Student: What surface does this nanobody cover on Jac1, the mitochondrial J-type co-chaperone of Schizosaccharomyces pombe?

The target sequence is: FHSSSCQSEAKNFYKQFEGDISDPPPKGPFDIDLGALKSSYLRKMKTLHPDVAQGKDAALAQRDSAELSKAYNTLKAPLTRAEYILQLQGINPVSEDISNSDPEFLMEIMDVHENISASRDSPEKLLQLSQENQGRKVQEINEIRKAMESSNWDSALLYVNRLRYWNTIDKILHDL

The starting nanobody is: EVQLVESGGGLVQPGGSLTLSCAASGFTFSEQWLAWYRQAPGKKRELVAGINSGGSTMYMDSVKGRFTISRDNAKNSVYLQMNSLRAEDTAVYYCATRIWTLYTYMDVWGQGTLVTVSS

The predicted pose of the binder on its target:
Amino acid sequence: FHSSSCQSEAKNFYKQFEGDISDPPPKGPFDIDLGALKSSYLRKMKTLHPDVAQGKDAALAQRDSAELSKAYNTLKAPLTRAEYILQLQGINPVSEDISNSDPEFLMEIMDVHENISASRDSPEKLLQLSQENQGRKVQEINEIRKAMESSNWDSALLYVNRLRYWNTIDKILHDL
Amino acid sequence: EVQLVESGGGLVQPGGSLTLSCAASGFTFSEQWLAWYRQAPGKKRELVAGINSGGSTMYMDSVKGRFTISRDNAKNSVYLQMNSLRAEDTAVYYCATRIWTLYTYMDVWGQGTLVTVSS
């Protein structure tokens, strides 16, 4: 059983793409060049292809490709990327309900849910709500970027929690 | 033009009552939450009470049981009924909301109305 520092380096998702993307905050930017990330992912997946012989080498290639896929899927989306960066800082990205600590945000969330319910039979209003929700997501991502690049981890956690709520609303609007 | 205009502030004795009004224009009032904030001298502006588009209300602990927020969609107005007023309720009271667009939002604040609770 390896030490936590050995496991951290072996499972660091950014190291899977070393040389192709920047380091995470605080050393590097929050944003990732998604084109470079995708290109690196596809090239590395090709080197793990199973023209590899049977046995132990094939099993290692399967595990490595699963780890690479997990790293890619985590880093490509702003929410999961931010949650992962918080984990690298030793911060649990899943937190309790924020309703008691941010009543203004709770009021906004409740208002959006009520507007969605009132608009169920109006595709035009639902599209408008979806567009507004994309704006909310962009604003939270901007605040996450600022917080992480200034090493303000309490603010980063706050805005990650807010983004998670808007992603849930995005799913609700998509499933209608 | 989007506007919020507060009225009804004044001087009142401790234990007294006062009703604040906030008239809104330039947006679809019935679809929007509104809130009252207050700012005492030397302090941060703080939430007092909020009301969402469906009429659900929220109050900070310091005003629960004494203050009542309400809305009248026909008049595009929101109200704050303040009872059992205390010296610590002395502040400038603001009506506020947030209006979202595709890429950003606009916070809309009134100019404020002064409430002074003093003997």

Tutor: It covers a helical face where acidic side chains and glutamines lie beside a nonpolar patch. All structures and outcomes here come from comparing computed models of the interface, with nothing measured. Numbering runs sequentially along each chain, without an antibody scheme.

Student: In the binder's CDR3, W100 hydrogen-bonds to target E108 and rests against G135, R136 and Q139. Is W100H a predicted improvement over the start?

Tutor: No, it's a predicted step backward, so the start remains the current lead. This candidate cannot be placed reliably on the target. Histidine's smaller ring probably cannot cover the stretch of helix that tryptophan does.

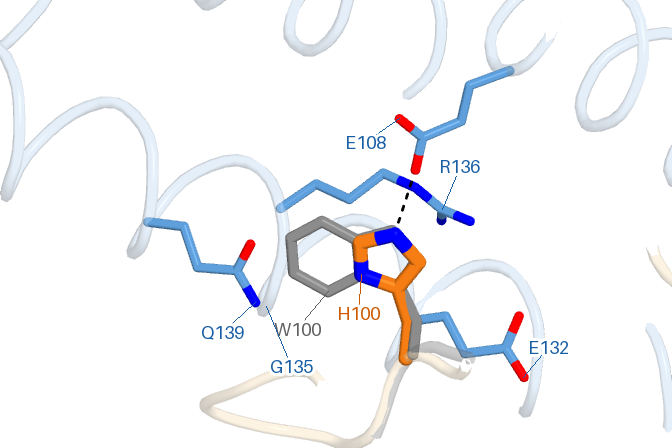
W100H near target E108, E132, G135, R136 and Q139, with the old side chain gray, the new one orange and target residues blue. In every panel, a dashed line is a polar contact in that particular model; a bond that most other predictions lack is treated as absent in the text.

Student: Binder Q32, in CDR1, only grazes target D111. Up, down or flat: how is Q32K expected to affect binding?

Tutor: Flat, and the lead stays. Lysine forms a salt bridge with target E132, and binder Y103 gains contact with target V138. The bridge may only just repay the cost of restraining lysine and stripping away its water.

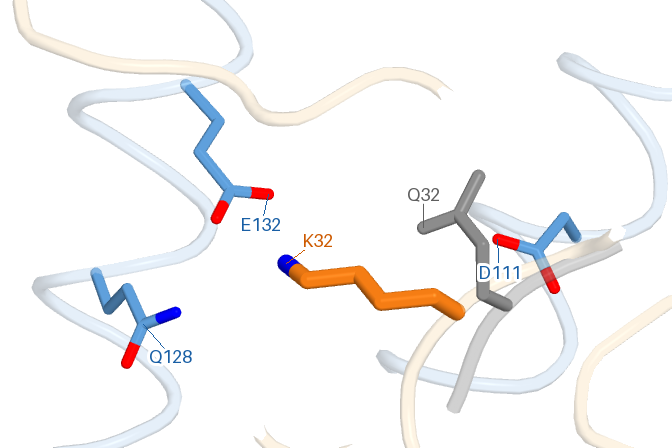
Q32K with target D111, Q128 and E132.

Student: Binder M58, in CDR2, lies against target P103 and M107. Does the prediction tag M58D as better, worse or a tie?

Tutor: Worse, by a wide margin, so methionine stays. The model finds no trustworthy arrangement of the complex. Aspartate would bring a charge onto a nonpolar patch of an already acidic surface, which is likely costly.

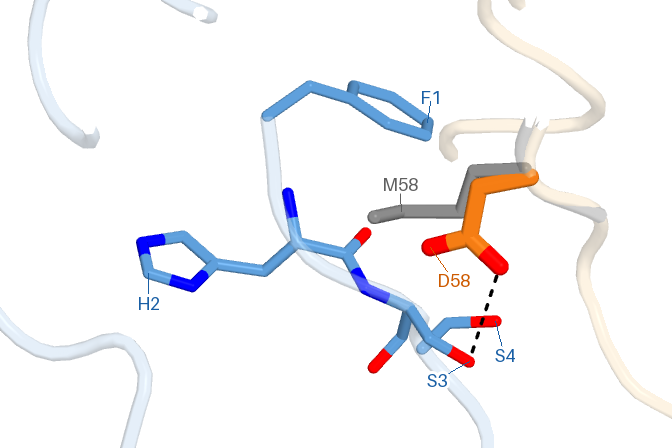
M58D, with the old binder laid onto the new pose and target F1, H2, S3 and S4 drawn.

Student: Back to binder Q32 and its faint contact with target D111. Would Q32R count as an affinity-maturing mutation?

Tutor: Yes, it is predicted to mature affinity, and it becomes the current lead. Arginine forms a salt bridge with target E132. Binder L47 also meets target E104, while binder E31 loses its backbone hydrogen bond to target N115. Since lysine reaches the same glutamate without benefit, charge alone is no explanation; arginine's longer reach and broad guanidinium group may give better geometry.

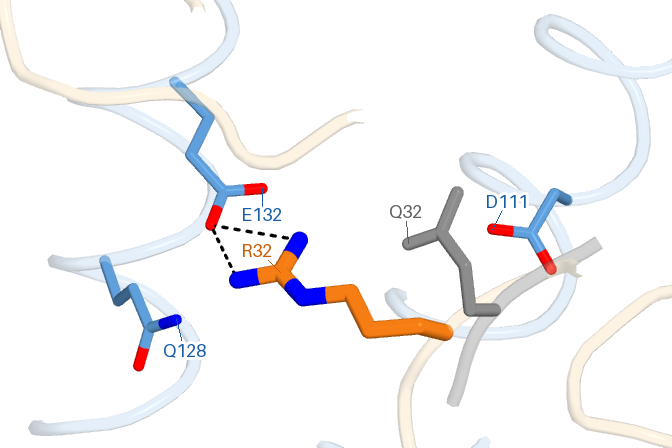
Q32R with target D111, Q128 and E132.

Student: In this lead's CDR2, S53 hydrogen-bonds to target D111 and N115, and its backbone also bonds to D111. In which direction should S53Y shift affinity?

Tutor: Downward; predicted affinity drops, and serine stays. Tyrosine keeps the backbone bond, leans on target N115 and A118, and hydrogen-bonds to K125. However, serine's side-chain bonds disappear, as does the bond from binder W100 to target E108. The bulky ring probably disturbs a close polar fit.

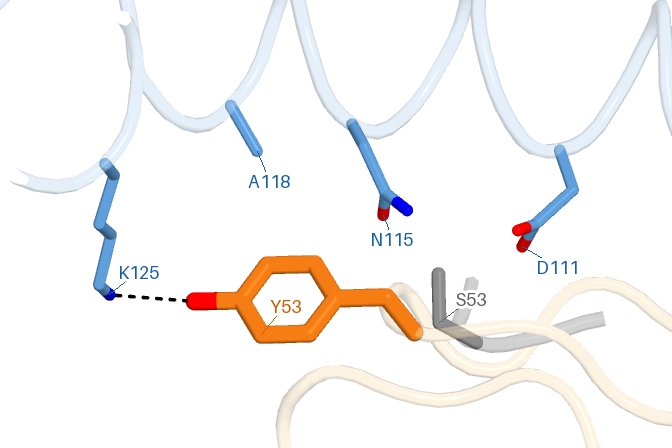
S53Y with target D111, N115, A118 and K125.

Student: Binder R98, in CDR3, hardly reaches target E108. Is R98H an improvement over the current lead?

Tutor: No, it's a large step backward in the prediction, and it is dropped. No dependable pose emerges, and arginine's slight contact doesn't explain so large a loss. Its positive charge may complement the acidic surface, or it may support the loop's shape.

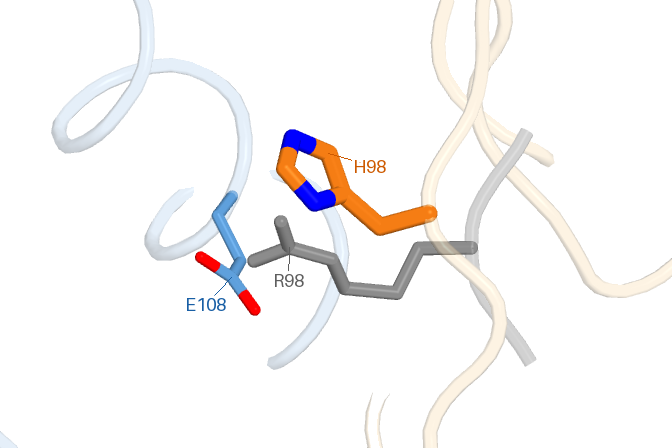
R98H with target E108.

Student: Binder N52, in CDR2, sits against target D111 and hydrogen-bonds to E114. Does N52T send modelled binding up, down or nowhere?

Tutor: Up, by a lot, making Q32R+N52T the current lead. Threonine keeps those contacts and adds packing against target M110, while binder E31 regains its backbone bond to target N115. Threonine plausibly suits this boundary because it offers a hydroxyl to the glutamate and a methyl to the methionine.

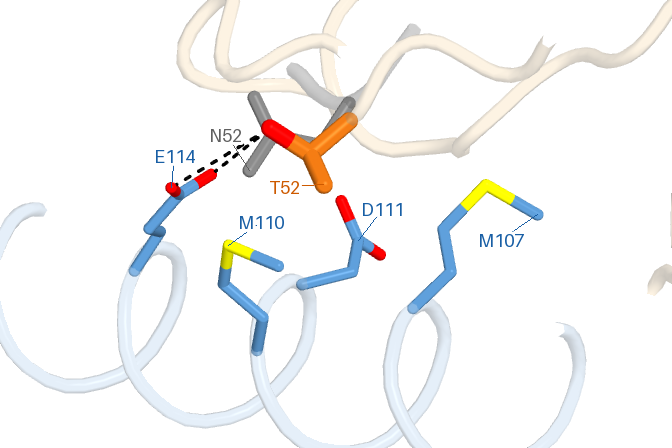
N52T with target M107, M110, D111 and E114.

Student: Binder M58 now touches target P103, L106 and M107. How would you tag M58W: better, worse or tie?

Tutor: A predicted tie, so the lead is unchanged. Tryptophan contacts only P103 of that group, and the binder's framework residues Y37 and M60 lose packing against target E104 and P103, respectively. A large nonpolar ring seems tolerated without fitting any better.

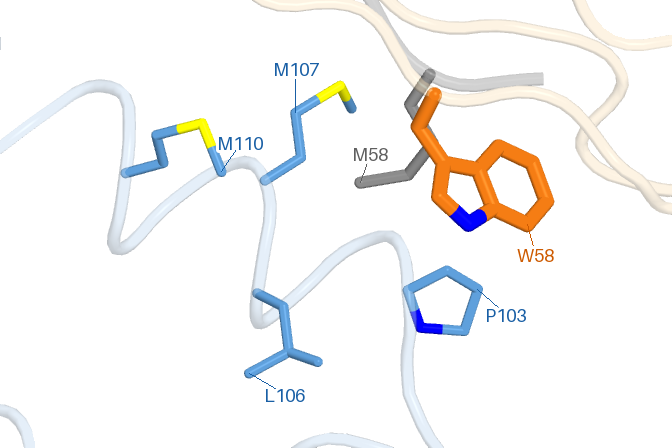
M58W with target P103, L106, M107 and M110.

Student: Would M58Y, replacing the same methionine on that patch, mature affinity?

Tutor: No, computed affinity stays flat, and the mutation is left behind. Tyrosine lies against target P103 and M107, and binder T104 gains a hydrogen bond to target Q139, but binder M60 and Y103 lose contacts. The gains and losses may simply cancel.

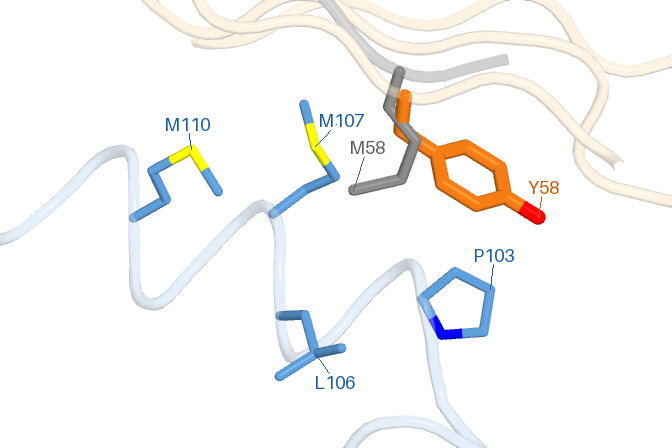
M58Y with target P103, L106, M107 and M110.

Student: Binder S56, in CDR2, touches target M110 and hydrogen-bonds to E114. Which way do you predict S56L shifts affinity?

Tutor: Downward; affinity is expected to fall, so serine stays. Leucine rests against E114 without the hydrogen bond, and neither it nor binder T52 packs against target M110. Binder Y37 also loses its bond to target E104. The likely problem is a greasy group where a carboxylate needs a polar partner.

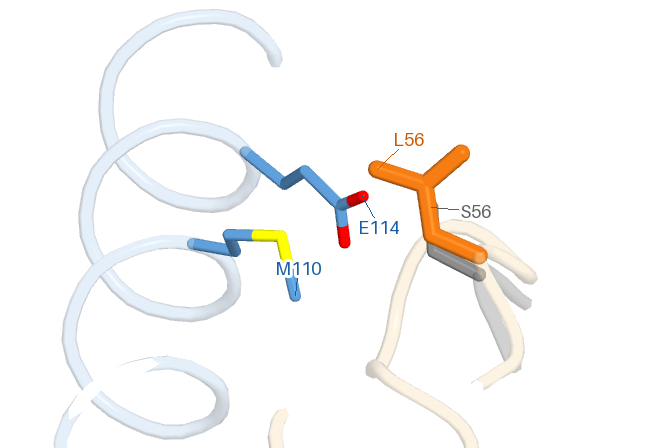
S56L with target M110 and E114.

Student: Binder M58 still covers target P103, L106 and M107. Does M58V improve on the current lead?

Tutor: Yes, it's a predicted improvement, and Q32R+N52T+M58V takes over. Valine nestles against target L106 and M107. Binder W33 gains a hydrogen bond to target E108, although binder M60 leaves target P103. Given that aspartate fares badly and the aromatics tie, this site seems to accept various hydrophobic groups, with a compact one perhaps letting its neighbors settle better.

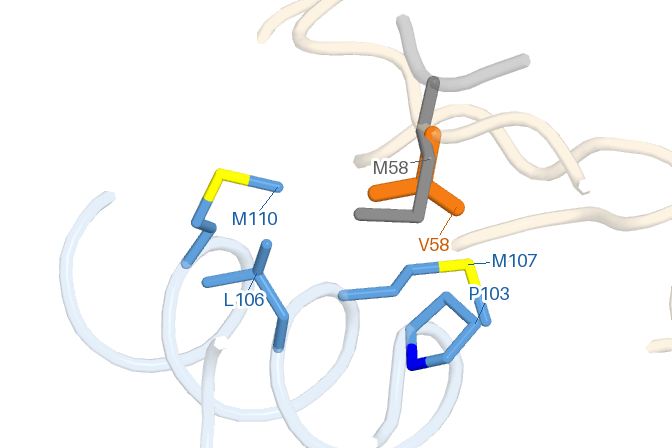
M58V with target P103, L106, M107 and M110.

Student: In this lead's CDR3, Y103 lies along target Q131 and Q134. Up, down or flat for Y103H?

Tutor: Down, in the model, so tyrosine stays. Histidine touches Q131 and hydrogen-bonds to its backbone, but gives up Q134, and binder W33 loses its bond to target E108. The new bond apparently cannot replace tyrosine's broader coverage.

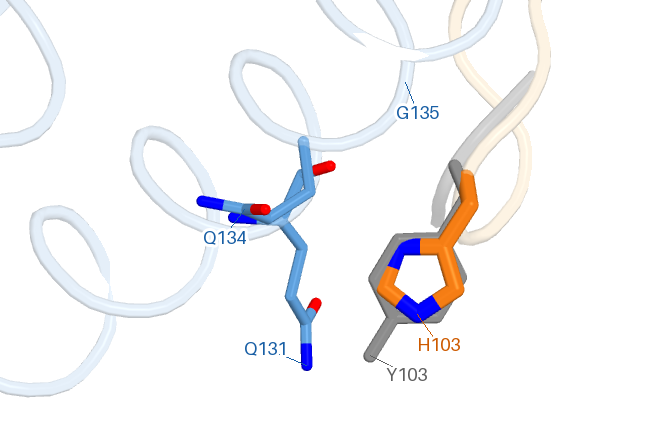
Y103H with target Q131, Q134 and G135.

Student: And Y103N, replacing that ring beside target Q131 and Q134: better, worse or tie?

Tutor: Worse, by prediction, and the lead holds. Asparagine merely brushes target Q131 and G135. A salt bridge that the lead makes between binder R98 and target E108 also disappears. Together with histidine, this suggests that the position needs a large ring to span the glutamines.

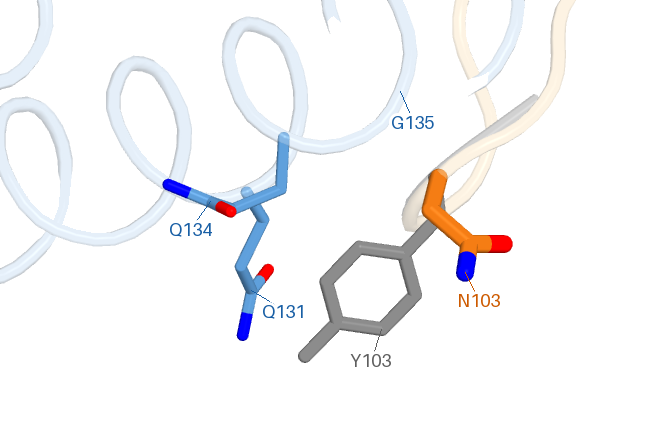
Y103N with target Q131, Q134 and G135.

Student: Binder L102, also in CDR3, only skims target Q131 and E132. Would L102Y be affinity-maturing?

Tutor: No, predicted affinity stays flat, so leucine is kept. The tyrosine's backbone hydrogen-bonds to that of target E132, but binder R98 loses its bridge to target E108 and binder W100 loses contact with target G135. The loop seems to trade one set of contacts for another.

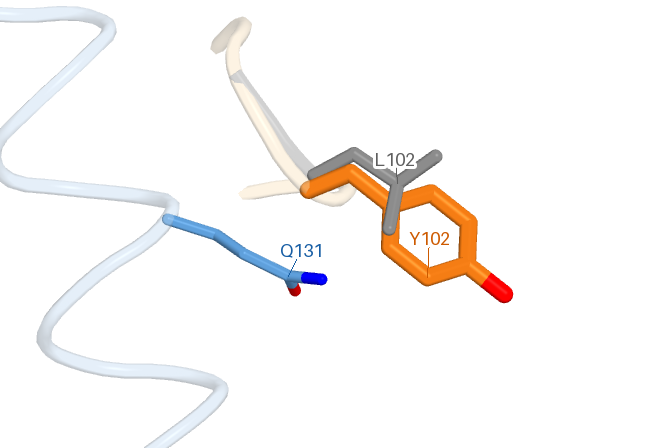
L102Y with target Q131.

Student: Which candidate ranks best overall?

Tutor: Q32R+N52T+M58V, which is predicted to bind far better than the start and has a confidently modelled interface.

Its sequence is: EVQLVESGGGLVQPGGSLTLSCAASGFTFSERWLAWYRQAPGKKRELVAGITSGGSTVYMDSVKGRFTISRDNAKNSVYLQMNSLRAEDTAVYYCATRIWTLYTYMDVWGQGTLVTVSS

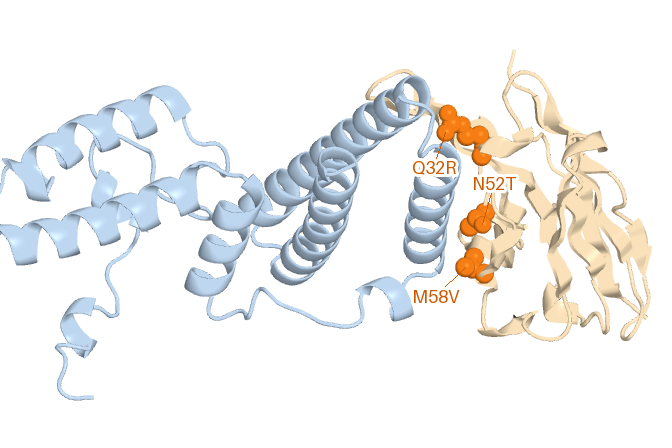
The whole final complex, with the target pale blue, the binder pale orange and the Q32R+N52T+M58V side chains as orange spheres.

Student: What does this target want from a binder?

Tutor: The predictions favor partners for its acidic residues: binder R32 for target E132, R98 and W33 for target E108, and framework Y37 for target E104. In CDR2 they favor small hydroxyl side chains, T52, S53 and S56, around target D111 and E114. Compact, nonpolar V58 suits target L106 and M107, while the large rings of binder W100 and Y103 cover the target helix from Q131 to R136.

They disfavor a negative charge at binder position 58, bulk at 53 or 56, smaller side chains at 100 or 103, and trading away R98, even where its direct contact looks slight.